Target: Thioredoxin-like fold domain-containing protein, from Bacteria: MKIQIVSPEKDAVFQTVLRSVLLAIHELQIDATVDEITKLEEVTGFPVTTYPAVYIDSKLQCEGHSLTLTDAKHFIRKALQMKNGDQNE
Starting binder, a nanobody and the first baseline: EVQLVESGGGLVQAGESLRLSCAASGSLGRVLLAGWYRQPPGKQREGVAAIFANGDAVYAESVKGRFAISKANAKNTVYLQMNSLRPEDTAVYYCKVWSTRGSYWGQGTQVTVSS

Folding the sequences together gives this model.
Amino acid sequence: MKIQIVSPEKDAVFQTVLRSVLLAIHELQIDATVDEITKLEEVTGFPVTTYPAVYIDSKLQCEGHSLTLTDAKHFIRKALQMKNGDQNE
Amino acid sequence: EVQLVESGGGLVQAGESLRLSCAASGSLGRVLLAGWYRQPPGKQREGVAAIFANGDAVYAESVKGRFAISKANAKNTVYLQMNSLRPEDTAVYYCKVWSTRGSYWGQGTQVTVSS
Repeated sequence: MKIQIVSPEKDAVFQTVLRSVLLAIHELQIDATVDEITKLEEVTGFPVTTYPAVYIDSKLQCEGHSLTLTDAKHFIRKALQMKNGDQNE
Repeated sequence: EVQLVESGGGLVQAGESLRLSCAASGSLGRVLLAGWYRQPPGKQREGVAAIFANGDAVYAESVKGRFAISKANAKNTVYLQMNSLRPEDTAVYYCKVWSTRGSYWGQGTQVTVSS
């Protein structure tokens, strides 16, 4: 699983999102890579315009606000189900 | 291949202390989170403690006030100080690290606490 957190600044909201993601993978015992995409030349390569944005396996999960631990776990579980089930419809 | 190696496990009596160490055999890249898990006999593996890159730590409720996680960044080593051990702490203890290069598990070290 590849998780990307996209933001031009490592501000307090970014740090909260990062913490929620790290706690979620810890509690769910997930093998994952977490990339902090904060360099401007890399950030502009993403289509989002509000930050921070969270991608899991190249799929946008949320953007433009903070993220709770509960929401991070929800997005990670959903990504695992899609990977295992290959869509249910 | 980078490996994590746990050490410091063993047999102790209730009320005693142990200190576990987890060292990387090579470069991990930048460590974002490191943690300890345990698997008691006949039970699922459970989280014990984790430490963030900034040094903040979180703990399972069952170990708060007794266990302390720490790290030595220069040595790529994570520690778990286990005080006031109880028979219920008997388990195989595993370390896990999430870094910019990926995630890694240790092979485990046995901790046995006799009453």

Every structure here is modelled, and the effect of each sequence change is inferred from how a structure prediction model scores the interface; nothing was measured.

## Trial 1: W98V

What is the predicted net effect on binding when the baseline is altered to give the W98V variant, in CDR3?

Result: A net gain in predicted binding, so W98V joins the baseline. Trp98 packs on the target's Ile25 and His26 and hydrogen-bonds to the backbone of Ile30. Val98 makes only light contact with Leu22, Ile25, Ala32 and Val34. Nearby, the binder's Lys96 trades a salt bridge with Asp31 for a hydrogen bond to the Ile30 backbone. Fewer contacts do not explain a gain; perhaps the smaller greasy side chain simply fits better among these hydrophobic residues.

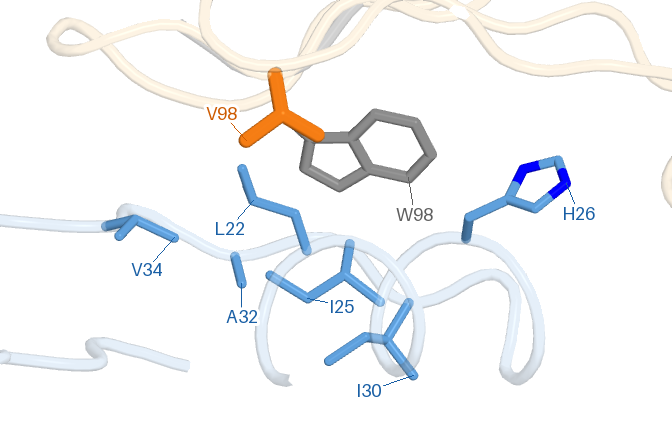
W98V in close-up, with the old side chain gray, the new one orange and the target's Leu22, Ile25, His26, Ile30, Ala32 and Val34 blue. Here and below, any dashes link polar atoms that lie close in one sampled model; only those that persist from model to model count as bonds in the text.

## Trial 2: L32F

Choose one label for the predicted effect of L32F, in CDR1: beneficial, detrimental or neutral.

Result: Neutral, by prediction; the baseline keeps Leu32. Leu32 packs on the target's Leu22 and Val34. Phe32 keeps both and also reaches Leu18 and Glu36. The larger aromatic ring finds more surface, yet the extra contact brings no predicted benefit. Both side chains are hydrophobic, which probably explains why either is tolerated.

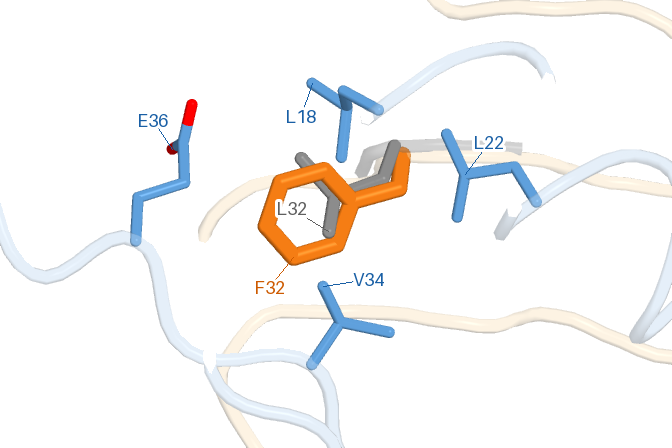
L32F in close-up, with the target's Leu18, Leu22, Val34 and Glu36.

## Trial 3: D56T and G102N

Is the predicted binding of the binder to the target lower or higher after D56T in CDR2 together with G102N in CDR3?

Result: Much lower, by prediction, so neither mutation is kept. Asp56 forms a salt bridge with the target's Arg19; Thr56 manages only a hydrogen bond to it. Residue 102 brushes Ala32 and Thr33 both before and after. Tyr37 of the binder also loses its hydrogen bond to the His26 backbone. Losing the negative charge opposite Arg19 is a likely contributor, but the two mutations are not separated here.

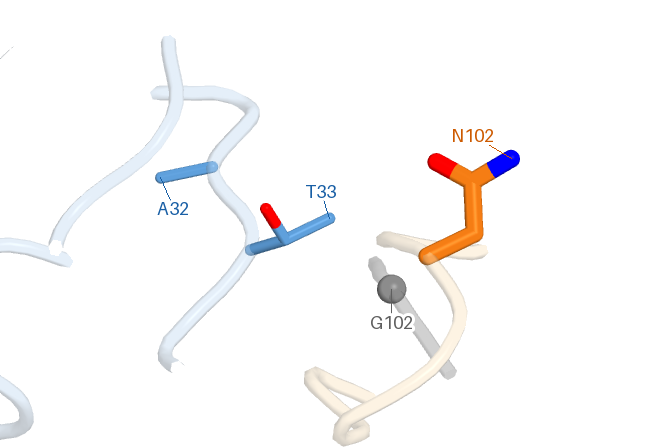
G102N in close-up, with the target's Ala32 and Thr33.

## Trial 4: S103L

Does the S103L variant, in CDR3, enhance predicted binding of the binder to the target?

Result: No, it is predicted to reduce binding, and Ser103 stays. Ser103 packs on the target's Asp31 and hydrogen-bonds to the backbone of Ala32. Leu103 still packs on Asp31 but loses that hydrogen bond, and Tyr37 again loses its own to the His26 backbone. A plausible reason is that leucine's side chain cannot hydrogen-bond and is a poor partner for a charged aspartate.

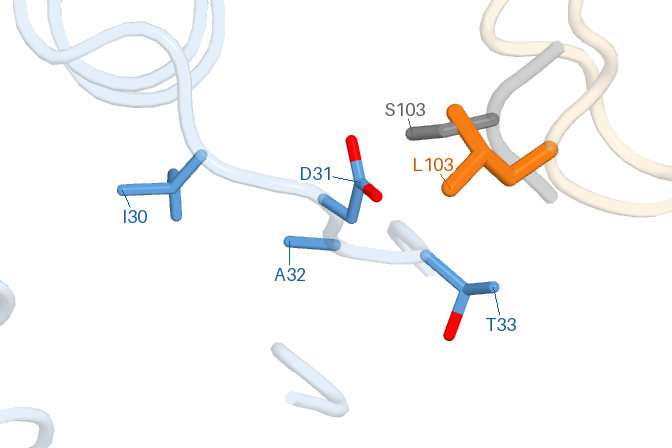
S103L in close-up, with the target's Ile30, Asp31, Ala32 and Thr33.

## Trial 5: F52P and K96S

Does combining F52P in CDR2 with K96S in CDR3 weaken the predicted interaction between the binder and the target?

Result: Yes, the interaction is predicted to weaken, and the baseline is unchanged. Phe52 packs on the target's Arg19, Leu22 and Leu23; Pro52 loses Arg19. Lys96 hydrogen-bonds to the Ile30 backbone, while Ser96 has no steady contact. The binder's Asp56 also drops its salt bridge with Arg19. New hydrogen bonds from Asn54 to Gln15 do not make up the difference. The shorter Ser96 probably cannot reach as lysine does, though the share of each mutation is unknown.

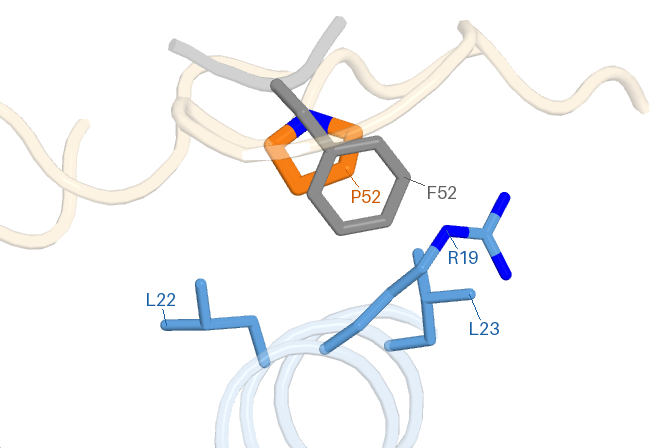
F52P in close-up, with the target's Arg19, Leu22 and Leu23.

## Trial 6: N54W and D56E

Could you advise whether N54W with D56E, both in CDR2, is predicted to weaken or strengthen the binder's grip on the target?

Result: Strengthen it, by prediction; both mutations enter the baseline. Asn54 has no steady contact with the target, whereas Trp54 packs on Leu18, Arg19 and Leu22. Glu56 keeps the salt bridge that Asp56 makes with Arg19 and packs on it too. The likely reason is that a large aromatic side chain covers a hydrophobic patch while the negative charge beside Arg19 is preserved. The trial cannot divide the credit between them.

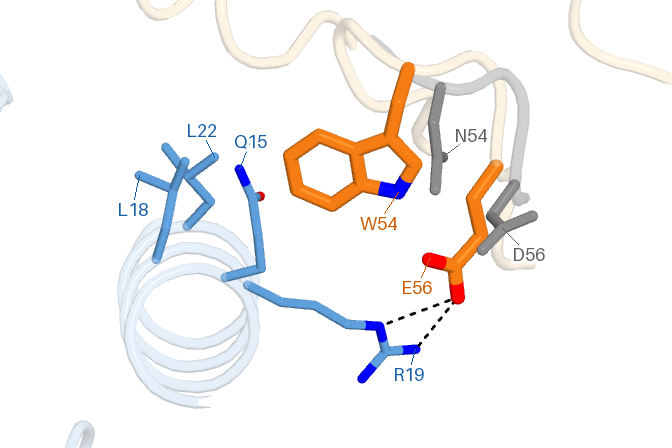
N54W and D56E in close-up, with the target's Gln15, Leu18, Arg19 and Leu22.

## Trial 7: F52L

What is the predicted net effect on binding when the baseline is altered to give the F52L variant, in CDR2?

Result: No net effect is predicted, and Phe52 stays. Leu52 keeps the packing on the target's Leu22 and Leu23 but gives up Arg19. The binder's Leu33 gains packing on His26, while Tyr37 loses its hydrogen bond to the His26 backbone. Leucine is smaller but still hydrophobic, which probably suffices against two leucines.

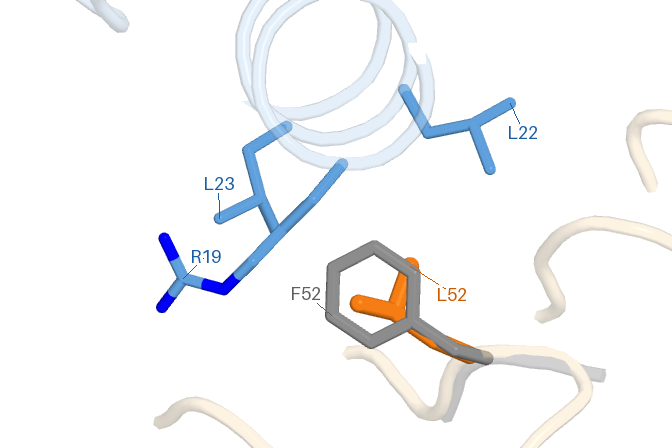
F52L in close-up, with the target's Arg19, Leu22 and Leu23.

## Trial 8: W54Y

Choose one label for the predicted effect of W54Y, in CDR2: beneficial, detrimental or neutral.

Result: Detrimental, by prediction, so Trp54 remains. Tyr54 still packs on the target's Arg19 and Leu22 but loses Leu18. Neighbours shift as well: Phe52 loses Arg19, and Leu33 exchanges Leu22 for His26. Tyrosine is also aromatic, but it is smaller and more polar than tryptophan, so it probably covers this greasy patch less well.

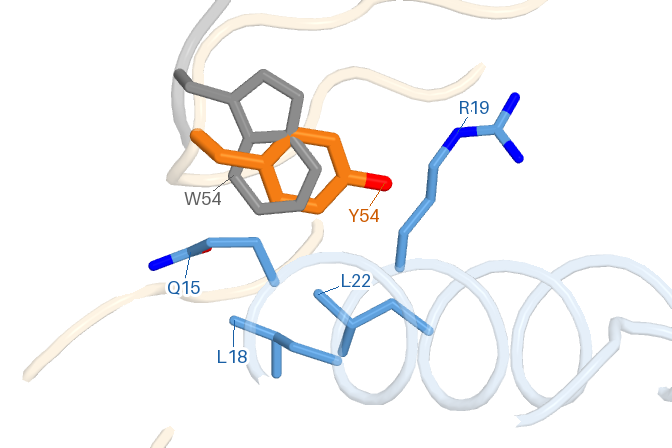
W54Y in close-up, with the target's Gln15, Leu18, Arg19 and Leu22.

## Trial 9: L33F and S103R

Is predicted binding lower or higher after L33F in CDR1 together with S103R in CDR3?

Result: Much lower, by prediction; neither mutation is kept. Yet the contacts at both sites grow. Leu33 packs on the target's Leu22, and Phe33 adds Ile25 and His26. Arg103 packs on Asp31, Ala32 and Thr33 and forms a salt bridge with Asp31. Against that, Ser103's hydrogen bond to the Ala32 backbone goes, as does one from the binder's Trp105 to Asp31. These losses look too small to explain the drop; crowding by two larger side chains is one possibility.

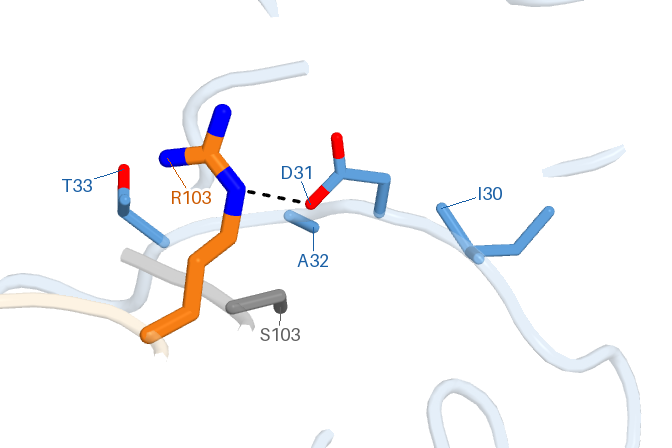
S103R in close-up, with the target's Ile30, Asp31, Ala32 and Thr33.

## Trial 10: K96V

Does the K96V variant, in CDR3, enhance predicted binding of the binder to the target?

Result: No, it is predicted to reduce binding by a large margin, so Lys96 stays. Its hydrogen bond to the Ile30 backbone disappears, and Val96 only grazes His26. Trp105 loses its hydrogen bond to Asp31. Leu33 and Val98 gain packing on His26 and Ile25, without rescuing the prediction. Valine offers neither a positive charge nor a hydrogen bond, which likely matters beside Asp31.

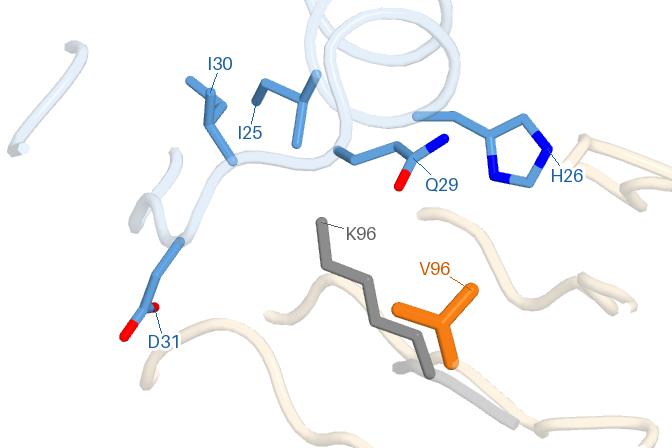
K96V in close-up, with the target's Ile25, His26, Gln29, Ile30 and Asp31.

## Trial 11: F52Y and S103D

Does combining F52Y in CDR2 with S103D in CDR3 weaken the predicted interaction between the binder and the target?

Result: Yes, it is predicted to weaken it greatly, and the baseline stands. The baseline's Phe52 packs on the target's Arg19, Leu22 and Leu23, and its Ser103 sits against Asp31. The variant's modelled pose is too uncertain for its new contacts to be read. A second negative charge near Asp31 would be expected to repel, but the trial does not show which mutation does the harm.

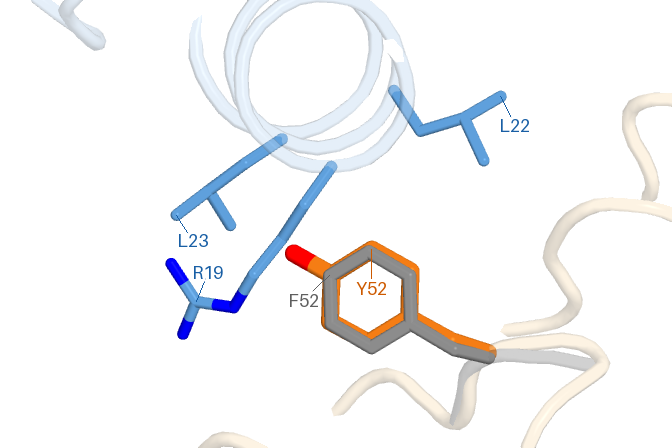
F52Y in close-up, laid onto the earlier design's pose, with the target's Arg19, Leu22 and Leu23.

## Trial 12: R30K and E56I

Could you advise whether R30K in CDR1 with E56I in CDR2 is predicted to weaken or strengthen the binder's grip on the target?

Result: Weaken it, by a large predicted margin; both mutations are dropped. Lys30 reproduces Arg30's contacts: a salt bridge with the target's Glu36 and an unfavourable like charge near Lys10. Ile56, however, loses both the packing and the salt bridge that Glu56 makes with Arg19. The uncharged side chain at 56 is therefore the likelier culprit, though the pair was tried only together.

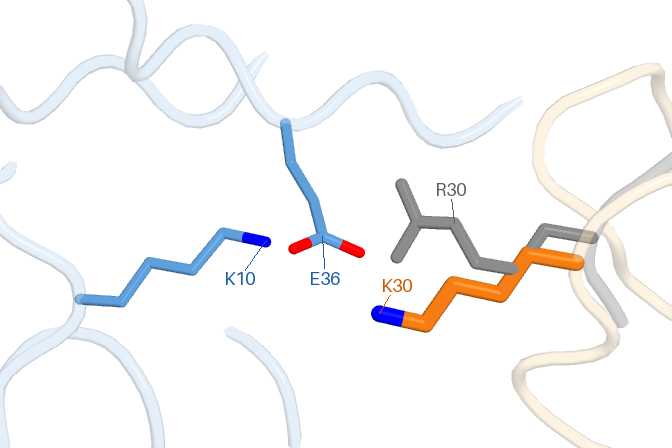
R30K in close-up, with the target's Lys10 and Glu36.

## Trial 13: S103K

What is the predicted net effect on binding when the baseline is altered to give the S103K variant, in CDR3?

Result: A large net loss in predicted binding, so Ser103 stays. Lys103 packs on the target's Asp31 and Ala32 but loses serine's hydrogen bond to the Ala32 backbone. Opposite charges might seem to suit Lys103 and Asp31, yet no salt bridge appears in the model. The one lost hydrogen bond hardly accounts for so large a drop.

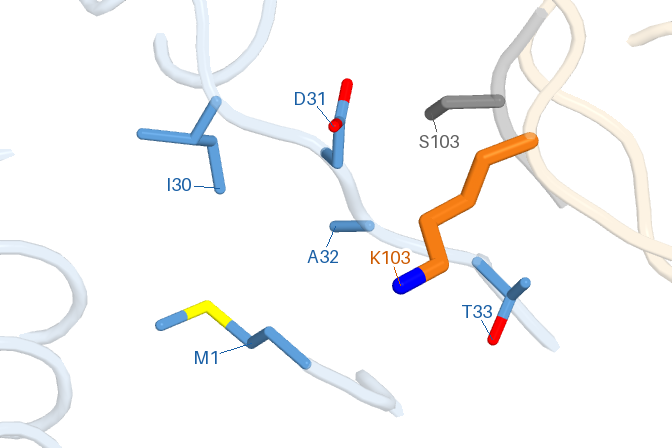
S103K in close-up, with the target's Met1, Ile30, Asp31, Ala32 and Thr33.

## Trial 14: S103G

Choose one label for the predicted effect of S103G, in CDR3: beneficial, detrimental or neutral.

Result: Detrimental, by prediction, and the baseline is unchanged. Gly103 only skims the target's Ala32 and Thr33, without serine's packing on Asp31 or its hydrogen bond to the Ala32 backbone. Glycine has no side chain to make either contact, which is the probable reason.

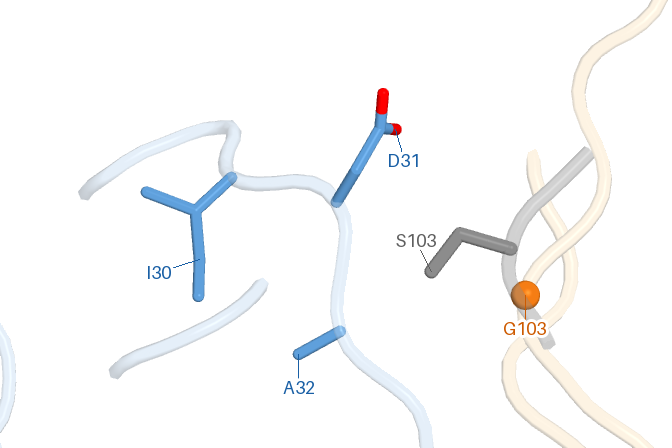
S103G in close-up, with the target's Ile30, Asp31 and Ala32.

## Trial 15: F52L and R101V

Is predicted binding lower or higher after F52L in CDR2 together with R101V in CDR3?

Result: Neither; it is predicted to be essentially the same, and the baseline stands. Leu52 again keeps the target's Leu22 and Leu23 and gives up Arg19. Residue 101 touches Thr33 only lightly, as arginine or as valine, so little was probably at stake there. Ser103 loses its hydrogen bond to the Ala32 backbone here without a predicted penalty, a caution against resting too much on that bond.

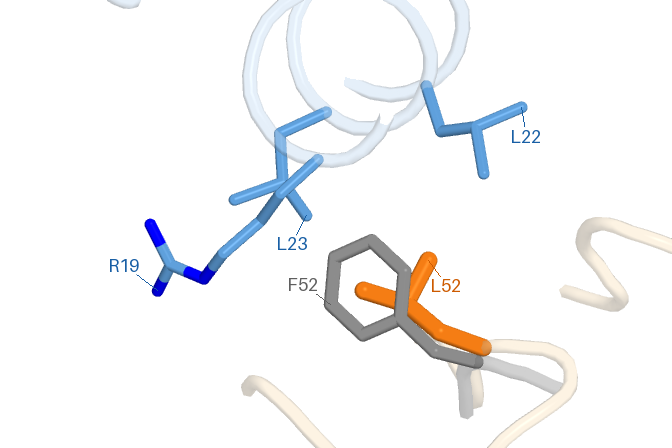
F52L in close-up, with the target's Arg19, Leu22 and Leu23.

## Trial 16: T100D and G102P

Does the variant with T100D and G102P, both in CDR3, enhance predicted binding of the binder to the target?

Result: Yes, it is predicted to enhance binding, and both mutations join the baseline. Thr100 barely meets the target's Thr33 and Val34. Asp100 packs on Asp35 and pairs backbone to backbone with Val34, despite the like charge of Asp35. Pro102 packs on Thr33, which Gly102 only grazes. Lys96 regains its salt bridge with Asp31, and Val98 now packs on Leu22 and Ile25. Proline's rigidity may help hold the loop, but the two mutations are not separated.

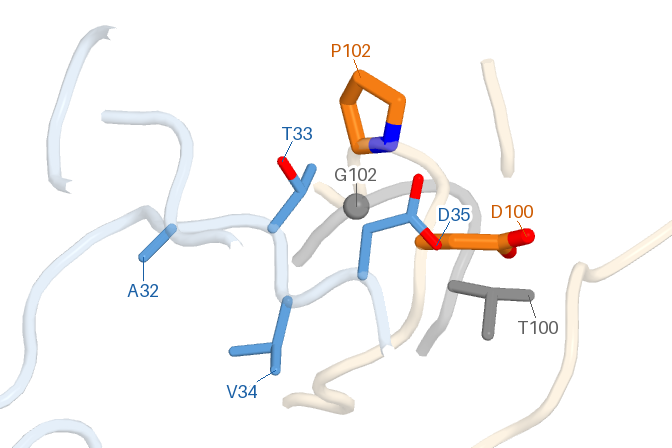
T100D and G102P in close-up, with the target's Ala32, Thr33, Val34 and Asp35.

## Trial 17: R30D and A50Y

Does combining R30D in CDR1 with A50Y in CDR2 weaken the predicted interaction between the binder and the target?

Result: Yes, it is predicted to weaken it greatly, and neither mutation is kept. Arg30's salt bridge with the target's Glu36 is lost, and Asp30 has no steady contact. Tyr50 packs on Leu23 as well as His26, more than Ala50 does, and Tyr37 regains its hydrogen bond to the His26 backbone. Reversing the charge near Glu36 is a likely cause, though A50Y may contribute.

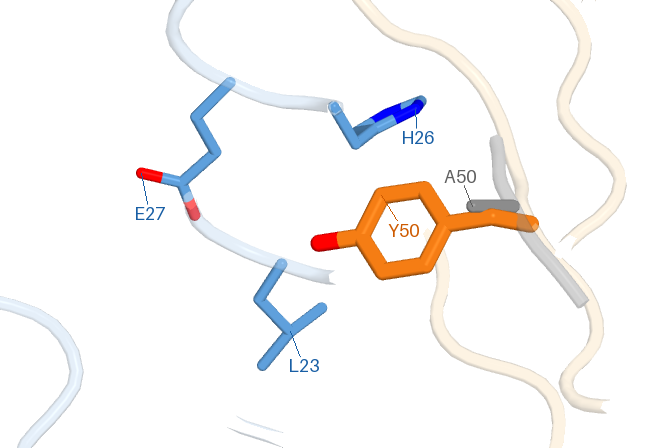
A50Y in close-up, with the target's Leu23, His26 and Glu27.

## Trial 18: L33N and D100I

Could you advise whether L33N in CDR1 with D100I in CDR3 is predicted to weaken or strengthen the binder's grip on the target?

Result: Weaken it, by a large predicted margin; the baseline holds. There, Leu33 packs on the target's Leu22 and His26, and Asp100 lies against Val34 and Asp35. The variant's pose is not modelled confidently, so its contacts cannot be compared. Polar Asn33 is probably a poor match for Leu22, but the share of each mutation remains open.

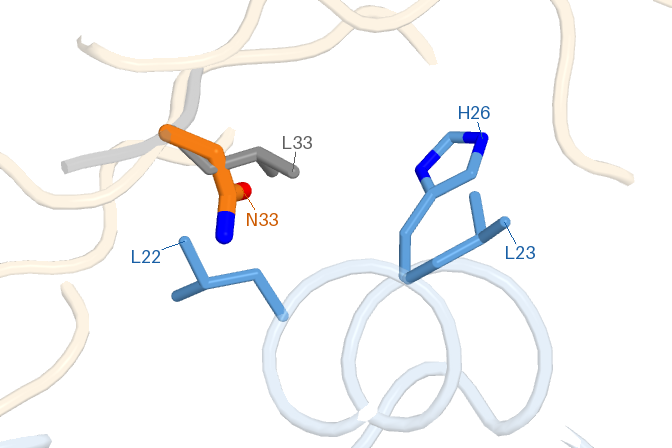
L33N in close-up, laid onto the earlier design's pose, with the target's Leu22, Leu23 and His26.

## The best design and what this target wants

The overall best is the baseline set in trial 16, carrying W98V, N54W, D56E, T100D and G102P. It is predicted to be far better than the start.

Final design: EVQLVESGGGLVQAGESLRLSCAASGSLGRVLLAGWYRQPPGKQREGVAAIFAWGEAVYAESVKGRFAISKANAKNTVYLQMNSLRPEDTAVYYCKVVSDRPSYWGQGTQVTVSS

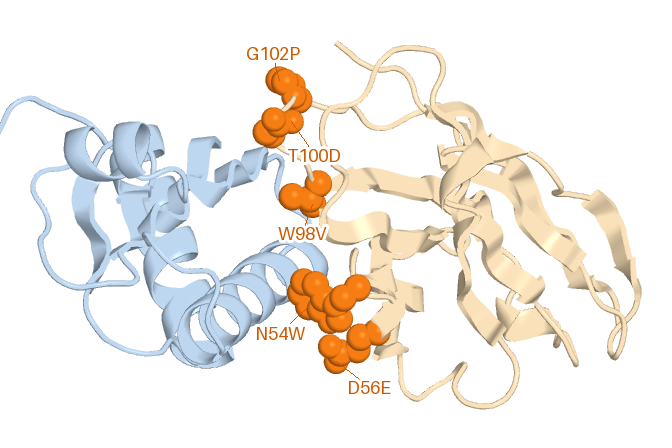
The whole final complex, with the target pale blue, the binder pale orange and the side chains that differ from the start shown as orange spheres.

The predictions favor a hydrophobic centre flanked by well-placed charges. Against the target's Leu18, Leu22 and Leu23, they favor tryptophan at 54 over tyrosine, and phenylalanine or leucine at 52. Leucine or phenylalanine serves at 32. Leucine is the safe choice at 33, where both replacements failed, though each had a partner. Valine is preferred to tryptophan at 98.

Charge matters at the edges. An acid at 56 suits Arg19; both variants without one fell sharply, again with partners. A positive residue at 30 faces Glu36, and lysine at 96 suits the area around Asp31 and Ile30.

At 103, keep serine: leucine, lysine and glycine each lower the prediction alone, and arginine and aspartate do so in pairs. Aspartate at 100 and proline at 102 are favored together, with their separate worth unknown.

Finally, avoid counting contacts as proof. Some variants gain contacts and still fall, while W98V loses them and rises.